The target is a HicB family antitoxin from a type II toxin-antitoxin system of the Terrabacteria group, possibly just one domain of the protein. Its site spans β-strands, their connecting loops and an adjacent helix. The binder is a 120-residue nanobody, numbered sequentially rather than by an antibody scheme.

Target: MKTKTREAKTLKDYLKFQYPITLYPEIEGGYTVEIKELPGCITQGETLEEALEMIEDAKTAWITVNLELGNPIPLPSTERKYSGRFVVRLPSTLHQQLAEEAERNGVSLNQMVSTLLAERHGKNSRL

Starting nanobody: QVQLVESGGGLVQPGGSLRLSCAASGFTLSFFVMSWVRQAPGEGFEWVSSISGGGNTYDGDSAKGRFTTSRDDAKNTLYLQMSNLQPEDTGVYYCATGAPFRERNPLNSWGQGTQVTVSS

In silico complex, binder last:
Amino acid sequence: MKTKTREAKTLKDYLKFQYPITLYPEIEGGYTVEIKELPGCITQGETLEEALEMIEDAKTAWITVNLELGNPIPLPSTERKYSGRFVVRLPSTLHQQLAEEAERNGVSLNQMVSTLLAERHGKNSRL
Amino acid sequence: QVQLVESGGGLVQPGGSLRLSCAASGFTLSFFVMSWVRQAPGEGFEWVSSISGGGNTYDGDSAKGRFTTSRDDAKNTLYLQMSNLQPEDTGVYYCATGAPFRERNPLNSWGQGTQVTVSS
Repeated sequence: MKTKTREAKTLKDYLKFQYPITLYPEIEGGYTVEIKELPGCITQGETLEEALEMIEDAKTAWITVNLELGNPIPLPSTERKYSGRFVVRLPSTLHQQLAEEAERNGVSLNQMVSTLLAERHGKNSRL
Repeated sequence: QVQLVESGGGLVQPGGSLRLSCAASGFTLSFFVMSWVRQAPGEGFEWVSSISGGGNTYDGDSAKGRFTTSRDDAKNTLYLQMSNLQPEDTGVYYCATGAPFRERNPLNSWGQGTQVTVSS
């Protein structure tokens, strides 16, 4: 006896999602508009209102073509939420060292770890 | 009649460069967003880059740092300068009016494509 398989998302499902839209005012007037999370979903309009209408049509077409081609369709960033919280598993000796260092410096363990991660990430971004 | 004709493709070794051209007739390029897209054999289309009517460029991930889109309004011609080409860049390159994949763009036209092959 086969269990029901979860069906893939359809165009109707994707049209319910709110993808962030980026607008670029043009020096000569009008707007270029894109959905960055849908690569190549870009158009333009003479007014802001027209550009917003044009990008909705472009979104529908983009998703339609990519579903037909079998290409993956990204979910919008608003559906991929990053709370800023995650679990890290550490060797117990490192955990103790960080906790003791945090206590010596008068900060919470979270504050110390956040600072260390930000410093390391900042150095990599500059490199 | 709107017509787009791509050219400039060919065989090139990894690390090489090519400049693709897209000659347009029947309309003025600078009035529309123009795009480069590509397709490897048996795969879907991948957006490469776009240029707005005002001349600002918008690049897909594969183009950043390696490809430059430009336009010559006097010649009504769109260009894609590709550098540091790699085997994964192999495919047919198309230029297109407007947002690629838009059904309702009355100028939604594509050229016939130009083949780019990157291999040793």

All structures and outcomes here are computed predictions, with nothing measured in a laboratory. Each mutant is built on and compared with the current lead, initially the starting nanobody, and edits are discarded unless noted.

The first mutant has alanine in place of Ser52 and glutamine in place of Tyr58, both in the binder's CDR2. Per the model, the pair probably impairs recognition severely. Ser52 originally hydrogen-bonds to target Glu26, while Tyr58 rests against target Tyr24, Thr32 and Ile42. Without the serine hydroxyl and the tyrosine ring, no reliable pose emerges, though this mutant cannot separate the two losses.

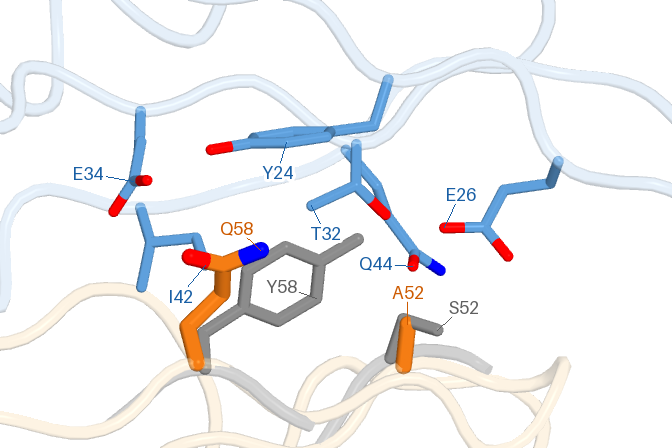
Alanine 52 and glutamine 58 overlaid on the lead's pose near Tyr24, Glu26, Thr32 and Ile42, with old side chains gray, new ones orange and target residues blue. Here and below, any dashes link polar atoms that lie close in one sampled model; the text counts only contacts that most of the models share.

With histidine in place of Arg104 in CDR3, predicted binding stays level. The arginine only grazes target Asp57, and histidine finds no lasting partner. Despite their opposite charges, the original pair apparently contributes little.

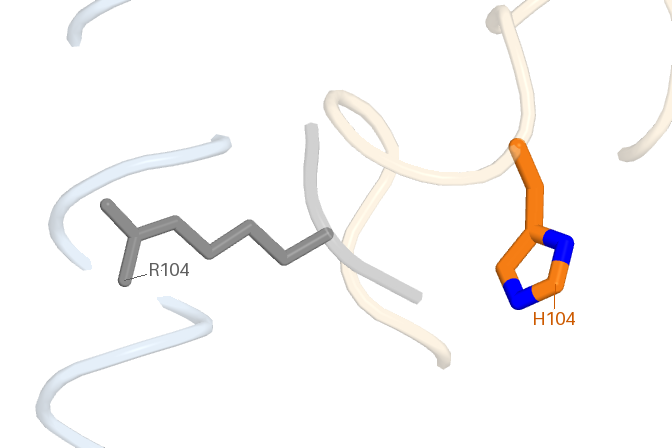
Histidine in place of Arg104, with the old binder overlaid on the new pose and no target residue near enough to draw.

With threonine in place of Phe32 in CDR1, modelled affinity seems the same as the current lead's. Both side chains merely brush target Gln44, suggesting that the ring is dispensable here. Binder Phe31 loses its backbone hydrogen bond to Gln44 at no evident cost.

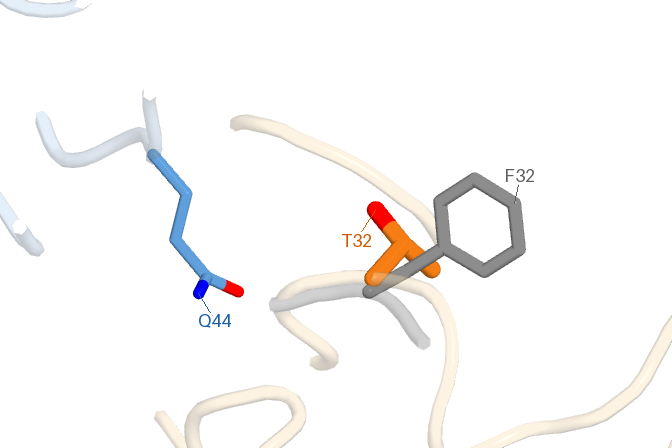
Threonine in place of Phe32, beside target Gln44.

Per the model, arginine in place of Ser50 in CDR2 probably impairs recognition severely. The small serine sits against target Ile42, whereas the mutant cannot be placed with confidence. A long, charged side chain plausibly finds too little room beside this hydrophobic residue.

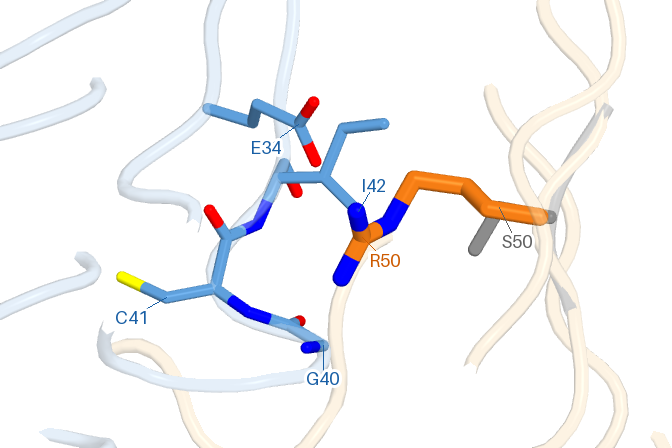
Arginine in place of Ser50, overlaid on the lead's pose near target Glu34, Gly40, Cys41 and Ile42.

With methionine in place of Arg102 in CDR3, computed binding holds steady. Arginine hydrogen-bonds to target Thr43 and lies against Ala58 and Ala61 of the helix. Methionine keeps only the Ala61 contact, so neither the charge nor that hydrogen bond appears essential.

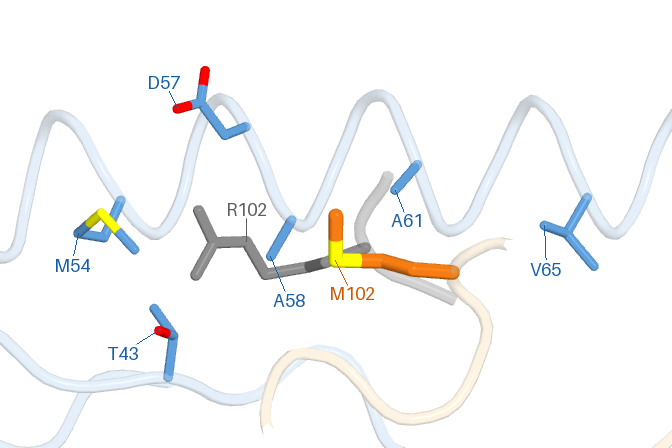
Methionine in place of Arg102, near target Thr43, Ala58 and Ala61.

The next mutant combines glycine in place of Ser52 with leucine in place of Arg102. Its predicted affinity appears far lower than the current lead's. No dependable pose remains, and neither new residue can reproduce the side-chain hydrogen bonds to target Glu26 and Thr43. The tolerance of methionine at 102 casts suspicion on glycine 52, but leucine is never tested alone.

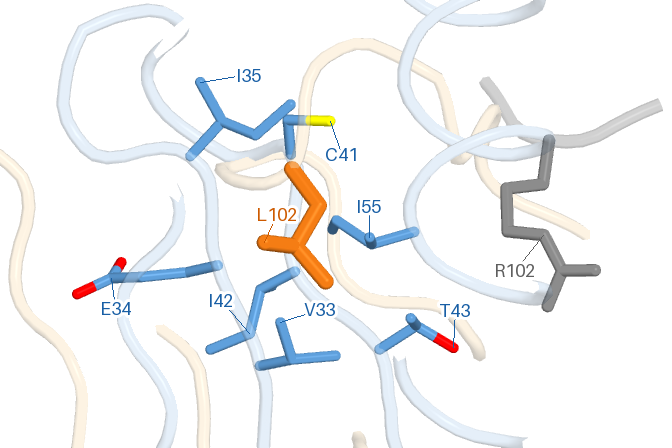
Leucine in place of Arg102, overlaid on the lead's pose near target Cys41, Ile42 and Thr43.

Per the model, arginine in place of Phe32 probably leaves recognition intact. Like phenylalanine and threonine, it only skims target Gln44, consistent with a peripheral position. Nearby, a backbone hydrogen bond to Gln44 passes from binder Gly53 to binder Val33.

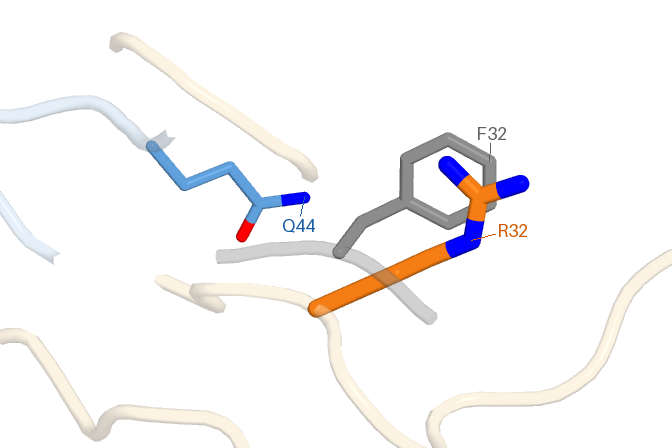
Arginine in place of Phe32, beside target Gln44.

With glutamine in place of Tyr58 as the sole edit, predicted binding falls sharply. The model no longer settles on a pose, presumably because a flexible amide cannot cover target Tyr24, Thr32 and Ile42 as a flat ring does. This edit suffices to explain the first mutant, leaving the effect of alanine 52 unknown.

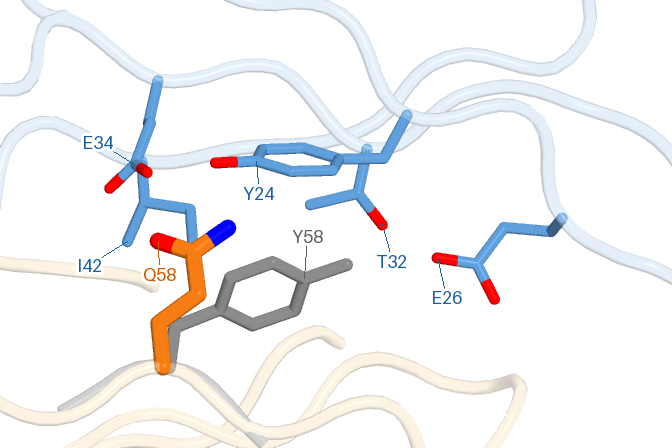
Glutamine in place of Tyr58, overlaid on the lead's pose near target Tyr24, Thr32 and Ile42.

Given glycine in place of Arg104, the nanobody seemingly matches the current lead in computed affinity. The faint contact with target Asp57 disappears, while binder Phe101 gains one with target Ala61. As with histidine, the side chain at 104 seems to matter little.

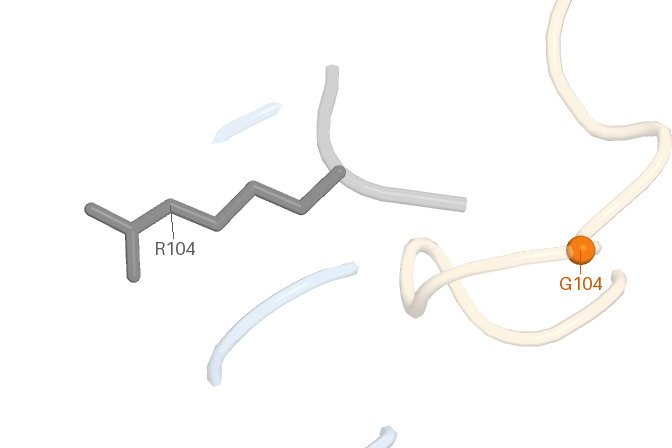
Glycine in place of Arg104, with the old binder overlaid on the new pose and no target residue within drawing range.

Per the model, aspartate in place of Gly53 together with lysine in place of Tyr58, both in CDR2, probably impairs recognition severely. Gly53 ordinarily makes a backbone hydrogen bond to target Gln44, but this mutant has no trustworthy pose. Losing the ring at 58 could account for that, so the aspartate cannot be judged separately.

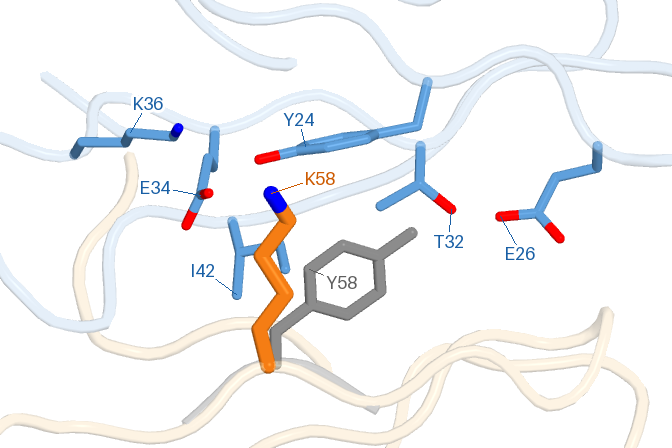
Lysine in place of Tyr58, overlaid on the lead's pose near target Tyr24, Glu26, Thr32 and Ile42.

With serine in place of Ala99 in CDR3, modelled binding is about unchanged. Alanine lightly touches target Gly40, Ile42, Thr43 and Ala58, and serine holds none of these consistently. Such glancing contacts seem to carry little weight.

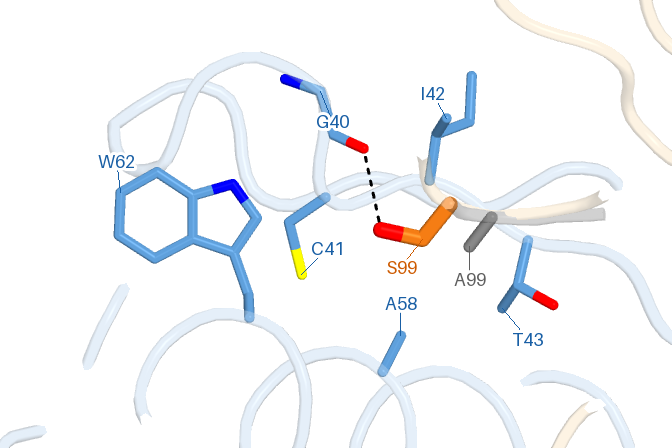
Serine in place of Ala99, near target Gly40, Ile42, Thr43 and Ala58.

With leucine in place of Val33 in CDR1, predicted affinity appears higher than the current lead's. Valine lies against target Thr43 and Gln44; the longer leucine also reaches Ile42 and makes a backbone hydrogen bond to Gln44. Binder Pro100 now meets Ile42 too, while binder Phe31 and Gly53 lose their backbone bonds to Gln44. Fuller nonpolar coverage of Ile42 likely explains the gain. This mutant becomes the current lead.

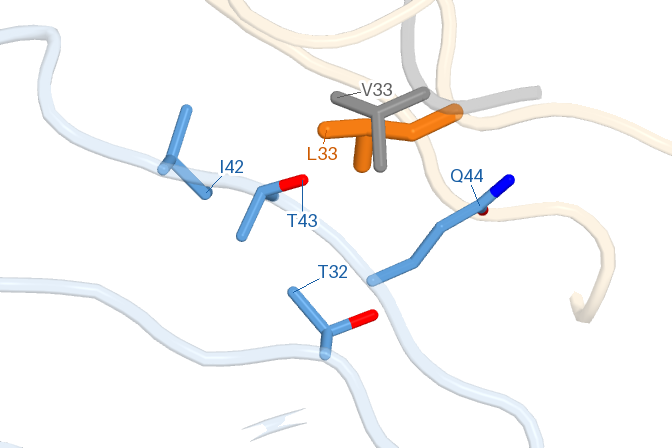
Leucine in place of Val33, near target Thr32, Ile42, Thr43 and Gln44.

Per the model, aspartate in place of Phe31 with threonine in place of Leu33, both in CDR1, probably impairs recognition severely. Asp31 forms a backbone hydrogen bond to target Gln44, which Phe31 only grazes in the current lead. Thr33 bonds to Gln44 through backbone and side chain, and binder Gly53 regains its bond. Yet leucine's packing is gone, as is binder Pro100's contact with target Ile42. The added hydrogen bonds apparently cannot replace nonpolar contact, although the new charge at 31 may share the blame.

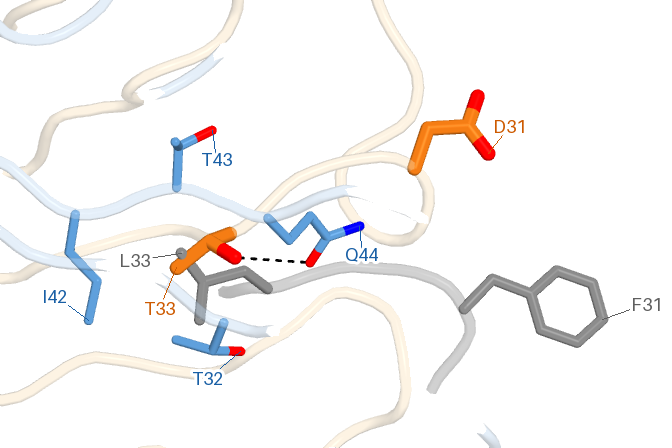
Aspartate in place of Phe31 and threonine in place of Leu33, near target Ile42, Thr43 and Gln44.

With arginine in place of Tyr58, computed binding drops steeply. In the current lead, tyrosine adds a hydrogen bond to target Glu26 to its ring contacts. Arginine could in principle pair with that glutamate, but no convincing pose results. As with glutamine, length and polarity seem a poor substitute for the ring.

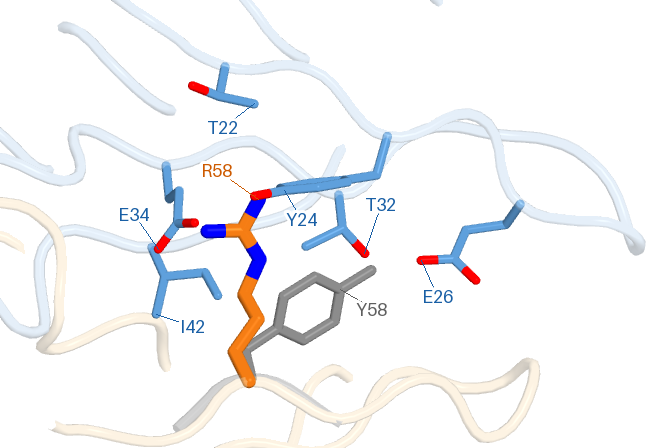
Arginine in place of Tyr58, overlaid on the lead's pose near target Tyr24, Glu26, Thr32 and Ile42.

Another mutant carries lysine in place of Gly54 in CDR2 and tryptophan in place of Gly98 in CDR3. Its predicted affinity appears higher than the current lead's. Gly54 only skirts target Glu26 and Glu28, whereas lysine lies along Glu28, hydrogen-bonds to the Gly29 backbone and forms a salt bridge with Glu46. Gly98 has no stable contact, but tryptophan hydrogen-bonds to the target's Gly40 backbone and nestles against Ala58, Ala61, Trp62 and Val65.

The pose shifts: binder Leu33 reaches target Thr32, and binder Phe31 and Gly53 recover their bonds to Gln44. Binder Pro100 and Phe101 release target Ile42 and Trp62, respectively. A cation suits the acidic patch and an indole the nonpolar helix face, but neither edit can be credited alone. Both are kept.

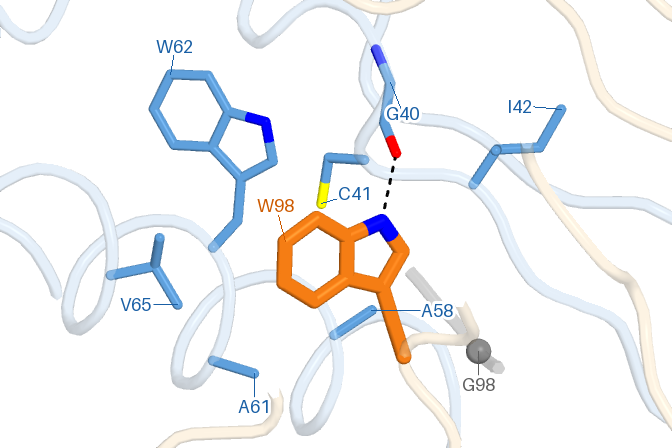
Tryptophan in place of Gly98, with the old binder overlaid on the new pose, near target Gly40, Ala58, Ala61, Trp62 and Val65.

This last mutant, carrying Leu33, Lys54 and Trp98, is the best overall. It is predicted to bind far better than the starting nanobody, though its interface is modelled with only moderate confidence.

Final nanobody: QVQLVESGGGLVQPGGSLRLSCAASGFTLSFFLMSWVRQAPGEGFEWVSSISGKGNTYDGDSAKGRFTTSRDDAKNTLYLQMSNLQPEDTGVYYCATWAPFRERNPLNSWGQGTQVTVSS

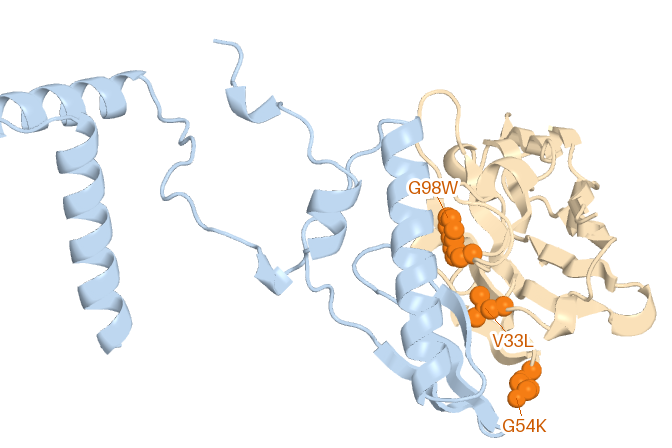
The final complex, with the target pale blue, the binder pale orange and side chains that differ from the start as orange spheres.

For this target, the predictions favor a binder that covers the strand surface around target Ile42, using tyrosine at 58, leucine at 33 and a small residue such as serine at 50. Binder Ser52 and Asn56 supply hydrogen bonds to target Glu26, and the binder's backbone at 31 and 53 engages target Gln44, though these bonds are not tested in isolation. Lysine at 54, facing the target's glutamates, and tryptophan at 98, against its helix, are favored as a pair. Binder positions 32, 99, 102 and 104 each tolerate the single edits tried, without gain. The predictions argue against replacing the ring at 58 with a flexible polar or charged side chain, crowding position 50 with arginine, or making 31 and 33 polar together.